Nanobody mutations against a Blastopirellula DUF4259 domain-containing protein

Target sequence: MGTFGTGVFDNDGALDFVCEMVSQLTDKINTCFEDGSADLEEEGDAVLLPAVAVISLLAKNCHAAPPDLEVIYSWRERFLAIYDQQIDDLDPEPAYKAERRQVVEATFEDLVTLAKMFAEE

Starting nanobody (VHH) sequence: QVQLAETGGGLVQPGGARTLSCAASESMDNITRMGWYRQAPGKPRELVAEINRKGRTLYGDSLKGRFTISRDNAANTVNLQMNNLAPEDTALYYCNAEVKRDGRYKIYWGQGTQVTVSS

Predicted structure:
Amino acid sequence: MGTFGTGVFDNDGALDFVCEMVSQLTDKINTCFEDGSADLEEEGDAVLLPAVAVISLLAKNCHAAPPDLEVIYSWRERFLAIYDQQIDDLDPEPAYKAERRQVVEATFEDLVTLAKMFAEE
Amino acid sequence: QVQLAETGGGLVQPGGARTLSCAASESMDNITRMGWYRQAPGKPRELVAEINRKGRTLYGDSLKGRFTISRDNAANTVNLQMNNLAPEDTALYYCNAEVKRDGRYKIYWGQGTQVTVSS
């Protein structure tokens, strides 16, 4: 029977559904890195970073297990490298550049924290 | 399950060059990307270079175009050509590989090879 509460996600079918969404978002992120869409002019800001944030929402609010911690660390290192190498080509205001970098770091750190919590279970 | 073997480390003089090589135990068809990271004492591990199965590369910020990554699919290896080495390049250099299997991604690491640039 795989039902364990009254919440929308308190059953195995709902968990299977949201875990598939995490898998699809993970593939989207990795495809962005693989084909060059992670560039800031392309889909790095519009797709990659939001996809990371949505995985965190699914983990936090829907009980969906996030990707392996090492995969998330790899995403953070690679996207920060892209950000640091490309952000100046967009001629940003200095305050925006610094504040946005903090948002990027926090976005990945939020997912790292959730992944650590799931790994401890 | 994937084993990675780094070679090419050692002592080098400032301004010198060195090639690191990493051999994977698994076919390159299963590996989505391979790369090099480095860690100096007391510092966090940082990206040096990566190359994916389509040949697309990404380099760490601190390299100033001095390093080049390449892959040899026939030998199942990834090579890092390092030029104009400086003391700040002294570090333990790690190879890694990302494998996708059954819709899931996993990262494997080598044990590292030491590069020391003498002053």

The site on the target, a DUF4259 domain-containing protein from Blastopirellula, was mostly helical and rich in acidic residues. One part ran from target S23 to the loop residue G36, and the other from the loop residue D68 to Q85. The nanobody met it with its three binding loops (CDR1, CDR2 and CDR3) and several framework residues. Numbering is sequential along each chain and follows no antibody scheme. All structures and outcomes here were predicted by computation and, though plausible, have not been checked by experiment.

The first candidate changed Y to R at position 105, in the binder's CDR3, where the tyrosine lay against target T26 and N30 and hydrogen-bonded to D27. Predicted affinity was far lower than for the starting design, which remained the current lead. The variant could not be placed reliably on the target. A positive charge near D27 was apparently no substitute for the ring and its hydroxyl.

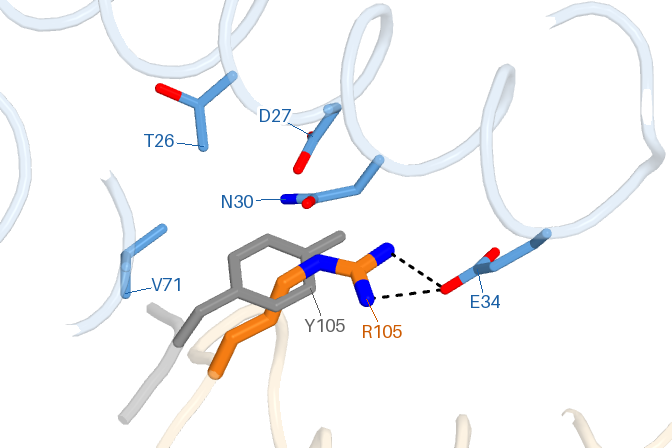
Y to R at binder position 105, with the old side chain in gray, the new one in orange, and target T26, D27, N30, E34 and V71 in blue. Only one of the repeated predictions is pictured each time, with dashes for its possible hydrogen bonds; the text follows the consensus of the predictions, so the two can differ.

In CDR2, N to R at position 52 replaced an asparagine that hydrogen-bonded to the backbone of target E34. The mutation was computed to be strongly unfavorable and was dropped. No dependable binding geometry emerged, possibly because arginine was too long for a position so close to the target's main chain.

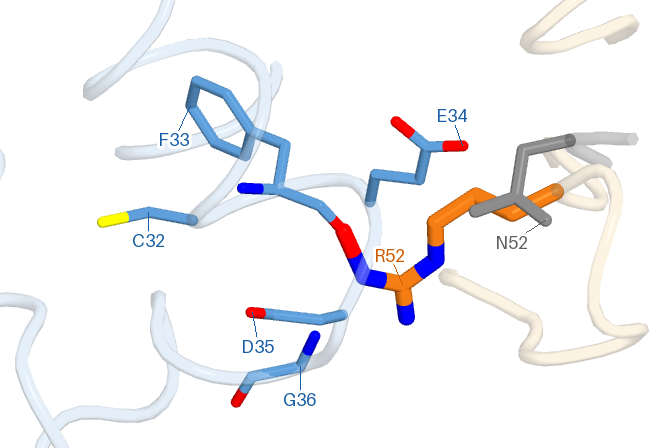
N to R at binder position 52, with target C32, F33, E34, D35 and G36.

Y to S at position 105 put a small polar residue in place of the tyrosine that touched target T26, D27 and N30. Predicted affinity decreased sharply, and the tyrosine stayed. The complex was too uncertain to assign contacts. Serine has a hydroxyl, but probably could neither reach as far nor cover the same surface.

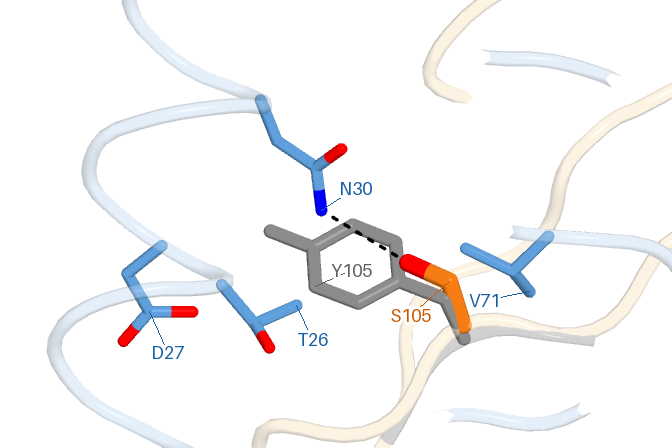
Y to S at binder position 105, with target T26, D27, N30 and V71.

Another candidate made Y to L at position 105, exchanging the ring on target T26 and N30, and the hydroxyl bonded to D27, for a branched hydrocarbon. Its predicted affinity was lower than the current lead's, and its placement was unresolved. Hydrophobic bulk alone seemed insufficient on this polar patch.

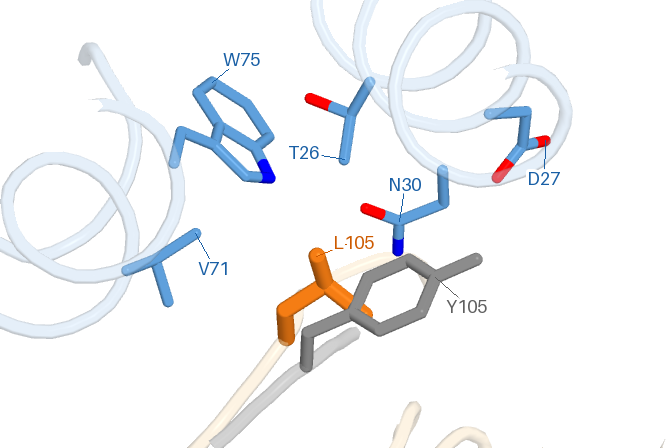
Y to L at binder position 105, with target T26, D27, N30, V71 and W75.

Y to F at position 105 preserved the ring that rested on target T26 and N30, removing only the hydroxyl that bonded to D27. Predicted affinity decreased, leaving the current lead in place. Although no trustworthy pose was available, so small a change suggested that the hydroxyl itself mattered, probably as a donor to the D27 carboxylate.

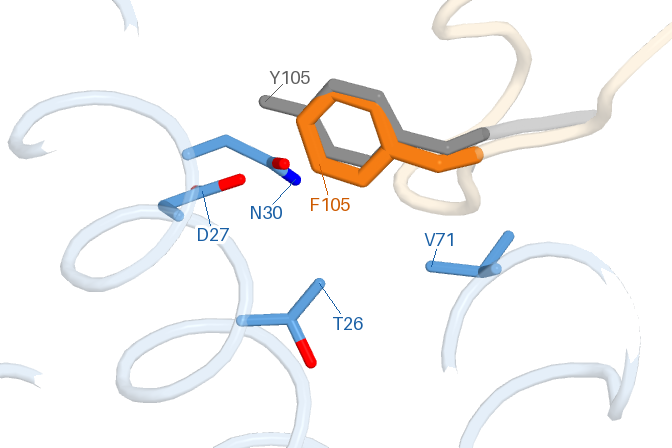
Y to F at binder position 105, with target T26, D27, N30 and V71.

The mutation R to V at position 53, in CDR2, removed an arginine that formed a salt bridge with target E34. Predicted affinity was essentially unchanged, and the arginine was retained. Valine made no persistent contact, and binder E98 now sat near the like charge of target E34. The bridge may have been worth little, as is common when water competes for both charges.

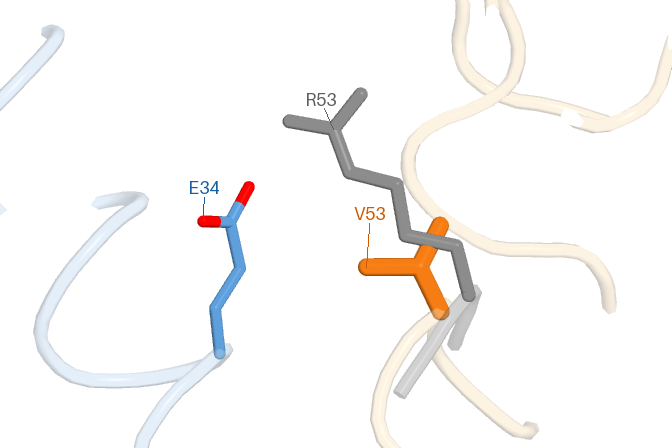
R to V at binder position 53, with target E34.

In CDR3, I to W at position 107 enlarged a side chain that nestled against target E70 and V71. This was computed to be highly unfavorable and was set aside. The nanobody had no well-defined position on the target, perhaps because the broad, rigid indole did not fit where isoleucine met the helix.

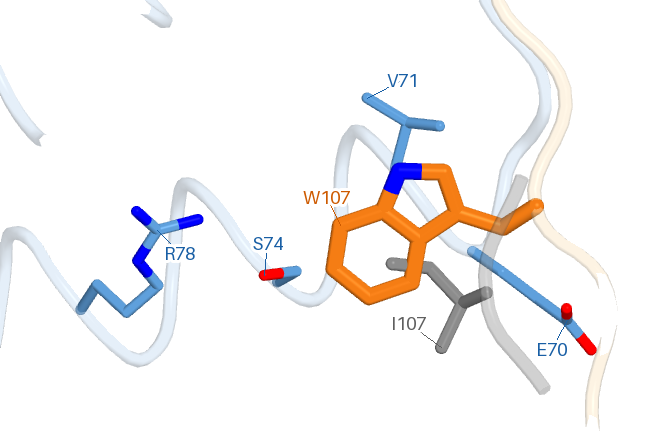
I to W at binder position 107, with target E70, V71, S74 and R78.

Y to N at position 105 substituted a short amide for the tyrosine spanning target T26, D27 and N30. Predicted affinity came out lower, so the starting design remained the current lead. New contacts could not be read with confidence. Asparagine can donate hydrogen bonds, but presumably lacked the reach and packing surface of tyrosine.

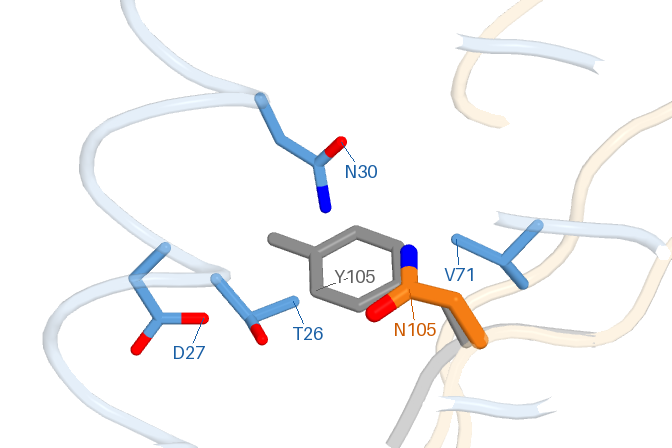
Y to N at binder position 105, with target T26, D27, N30 and V71.

In CDR1, T to N at position 32 altered a residue with no consistent target contact. Predicted affinity increased, and this candidate became the current lead. The asparagine made no lasting contact either, although a salt bridge appeared elsewhere, between binder K106 and target D68. An indirect effect on loop shape was possible, but contacts at position 32 did not explain the gain.

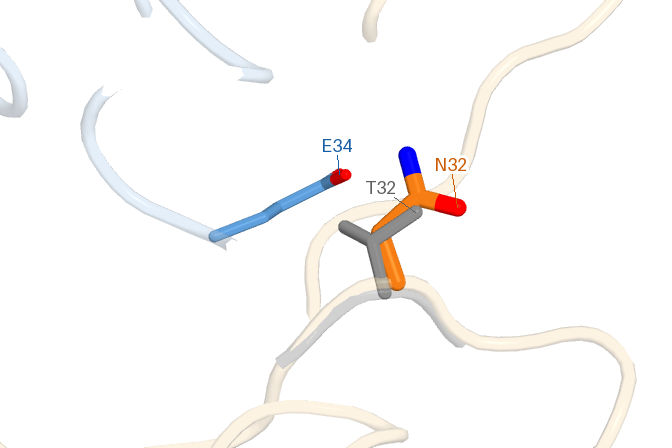
T to N at binder position 32, with target E34.

On that background, N to T at position 52 replaced the amide bonded to the backbone of target E34 with a short, branched alcohol. The mutation was computed to be favorable and joined N32 in the current lead. Threonine kept the hydrogen bond and also packed against E34. Its hydroxyl and methyl group probably allowed it to do both within a small space.

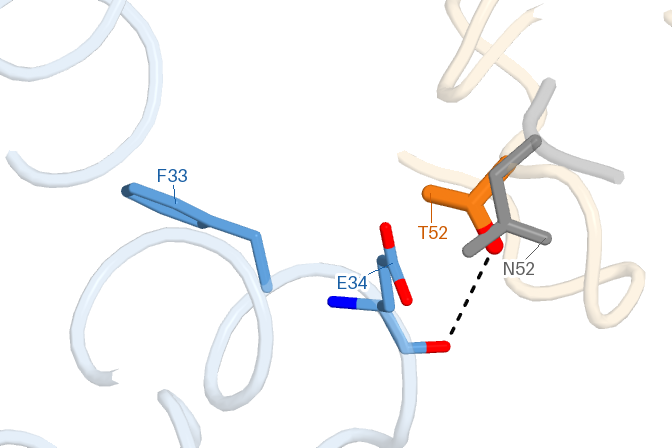
N to T at binder position 52, with target F33 and E34.

R to S at position 104 shortened a CDR3 residue that formed a salt bridge with target D68 in the current lead. There was no appreciable change in predicted affinity, and the mutation was not adopted. Serine found no stable partner, and binder Y37 lost its packing against target E77. Neither interaction appeared decisive in this setting.

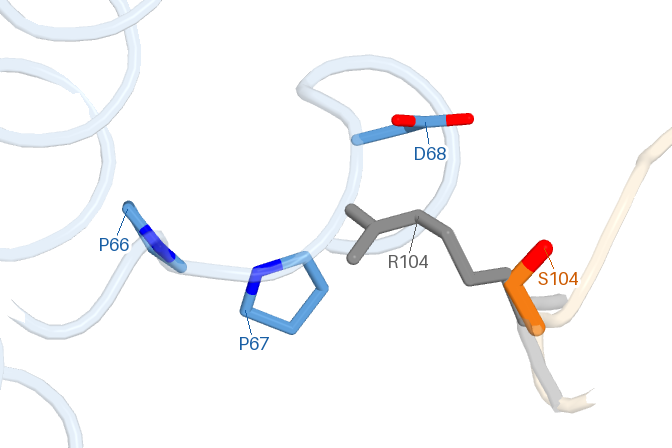
R to S at binder position 104, with target P66, P67 and D68.

R to K at position 53 conserved the positive charge that paired with target E34. Predicted affinity stayed about level, and the current lead was kept. Lysine did not maintain the salt bridge, and binder T52 lost its hydrogen bond to the E34 backbone. Together with the valine result, this suggested that position 53 contributed little.

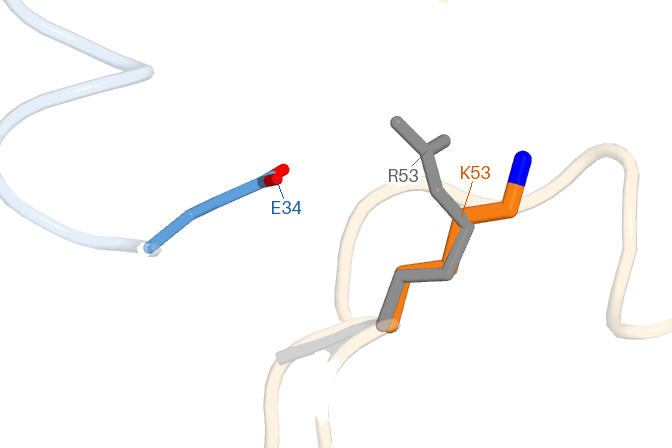
R to K at binder position 53, with target E34.

The next candidate carried Y to P at position 59, a CDR2 residue that hydrogen-bonded through its backbone to target Q85. Predicted affinity was much lower, and the candidate was discarded. The bond to Q85 survived, but contacts shifted elsewhere. Binder T52 bonded to the side chain of target E34 instead of its backbone, and binder K54 gained a backbone hydrogen bond to E34. Binder R53 lost its bridge to E34, and binder Y105 its packing on target D27. Proline restricts the main chain and may have distorted the segment supporting CDR2.

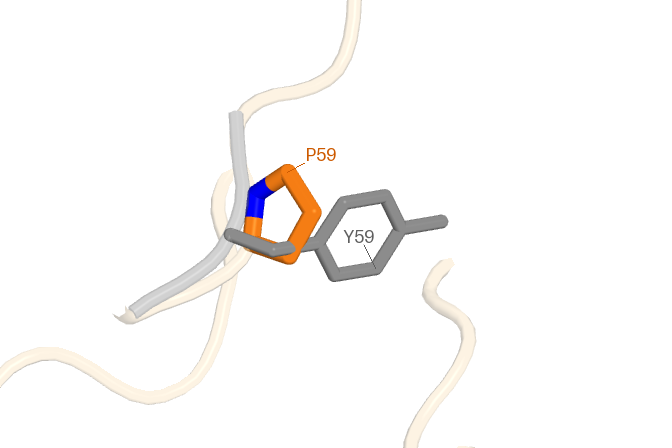
Y to P at binder position 59, with no target residue near enough to be drawn.

Y to F at position 59 took only the hydroxyl from the residue whose backbone bonded to target Q85. The change was computed to be roughly neutral and was not carried forward. The backbone bond persisted. The hydroxyl thus seemed dispensable, and the proline result more likely reflected backbone geometry or loss of the aromatic ring.

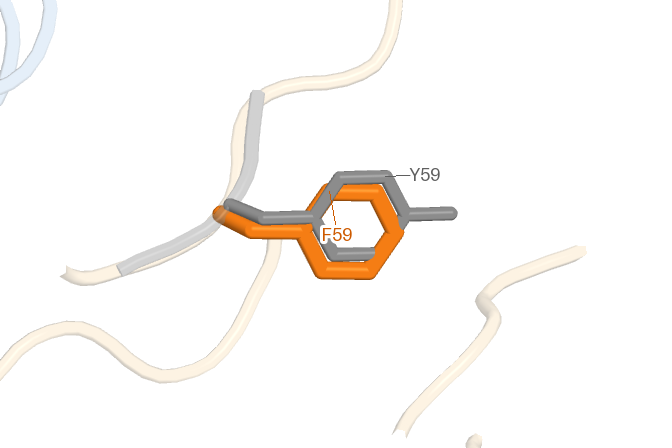
Y to F at binder position 59, with no target residue near enough to be drawn.

Y to Q at position 105 put a flexible amide in place of the tyrosine, which in the current lead lay against target T26, D27 and N30 and hydrogen-bonded to D27. A large decrease in predicted affinity followed, and tyrosine was retained. Glutamine touched target T26 and V71 but no longer engaged D27 or N30. A new salt bridge between binder E98 and target R78 apparently could not make up for that loss.

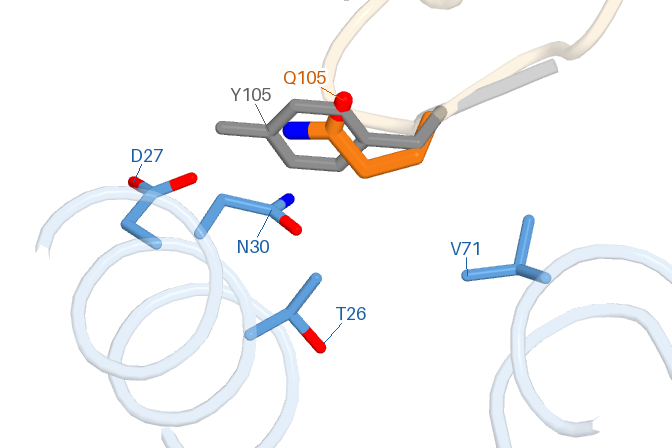
Y to Q at binder position 105, with target T26, D27, N30 and V71.

T to K at position 52 introduced a positive charge where threonine packed against target E34 and bonded to its backbone. Predicted affinity decreased steeply, so threonine stayed. The variant gave no reliable pose. As with arginine, the likely difficulty was fitting a long side chain into close quarters, however acidic the surroundings.

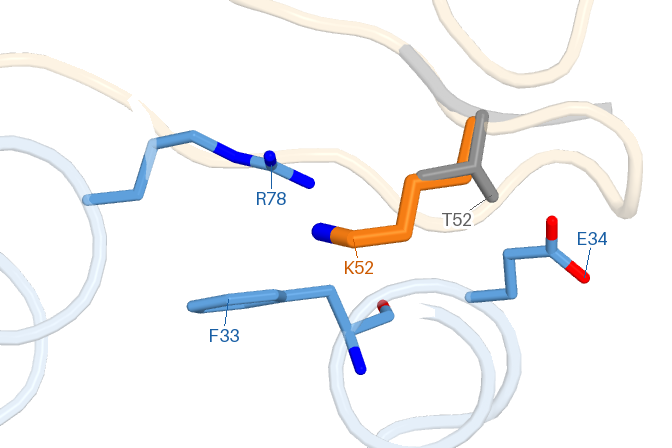
T to K at binder position 52, laid onto the earlier design's pose, with target F33, E34 and R78.

Nearby in CDR2, K to T at position 54 replaced a lysine that only grazed target E34 and D35. Predicted affinity was comparable to that of the current lead, which was kept. The new threonine hydrogen-bonded to the E34 backbone while binder T52 lost its own bond there, so one interaction may simply have been traded for another.

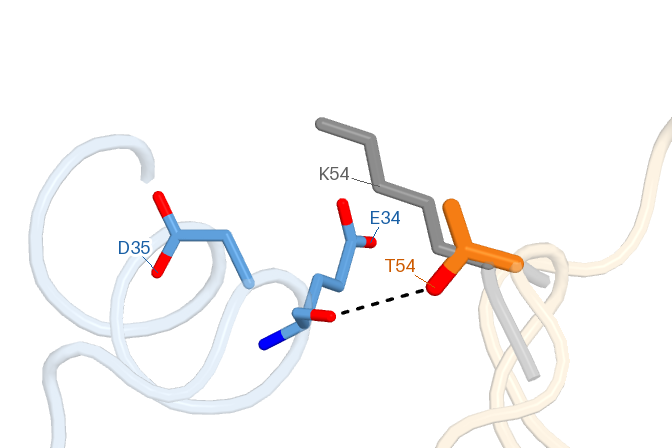
K to T at binder position 54, with target E34 and D35.

R to V at position 56, also in CDR2, removed an arginine that rested on target G36 and formed a salt bridge with D39. Predicted affinity was higher, and the candidate became the current lead. Valine gave up the bridge but packed along target E34, D35 and G36. A compact side chain fitted against the end of this helix was probably worth more than a flexible ion pair.

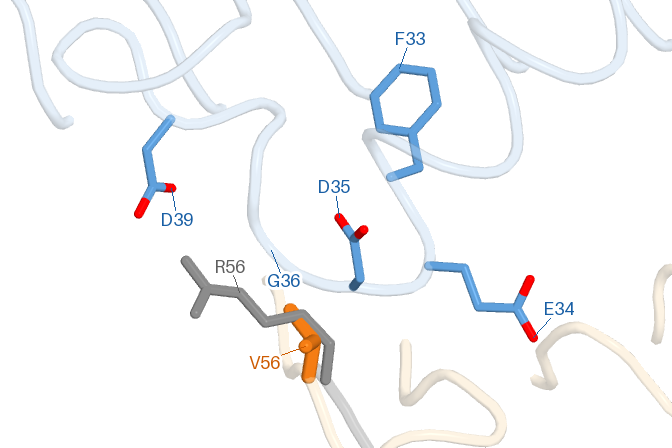
R to V at binder position 56, with target F33, E34, D35, G36 and D39.

The best design overall combined T to N at position 32, N to T at position 52 and R to V at position 56. Its predicted affinity was far higher than the starting design's, and its interface was modelled with confidence.

Final nanobody sequence: QVQLAETGGGLVQPGGARTLSCAASESMDNINRMGWYRQAPGKPRELVAEITRKGVTLYGDSLKGRFTISRDNAANTVNLQMNNLAPEDTALYYCNAEVKRDGRYKIYWGQGTQVTVSS

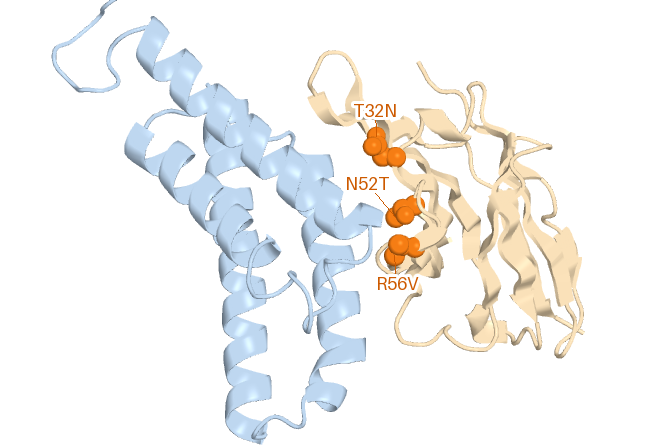
The whole final complex, with the target in pale blue, the binder in pale orange and the side chains that differ from the start as orange spheres.

Against this target, the predictions favored tyrosine at binder position 105, with its ring on target T26 and N30 and its hydroxyl bonded to D27. No replacement tried there matched it. Around target E34 to G36, they favored short, branched binder residues: threonine at 52 to hydrogen-bond and pack, and valine at 56 to pack. Isoleucine at binder position 107 suited target E70 and V71, and asparagine at binder position 32 helped for reasons that remained unclear.

Other modelled contacts came from positions that were never varied, so their individual worth was unknown. Binder R33, E50 and L58 gathered around target R78, with E50 supplying a salt bridge. Binder Y37 and L47 met target E77, binder K100 paired with target D27, and binder D61 and W109 hydrogen-bonded to target Q85 and E70, respectively.

Despite the acidic site, the predictions favored close fit over positive charge, and the binder's basic residues at 53, 54 and 104 could each be replaced with little computed effect. The changes they argued against were long basic side chains at 52, proline at 59, tryptophan at 107 and the loss of either the ring or the hydroxyl at 105.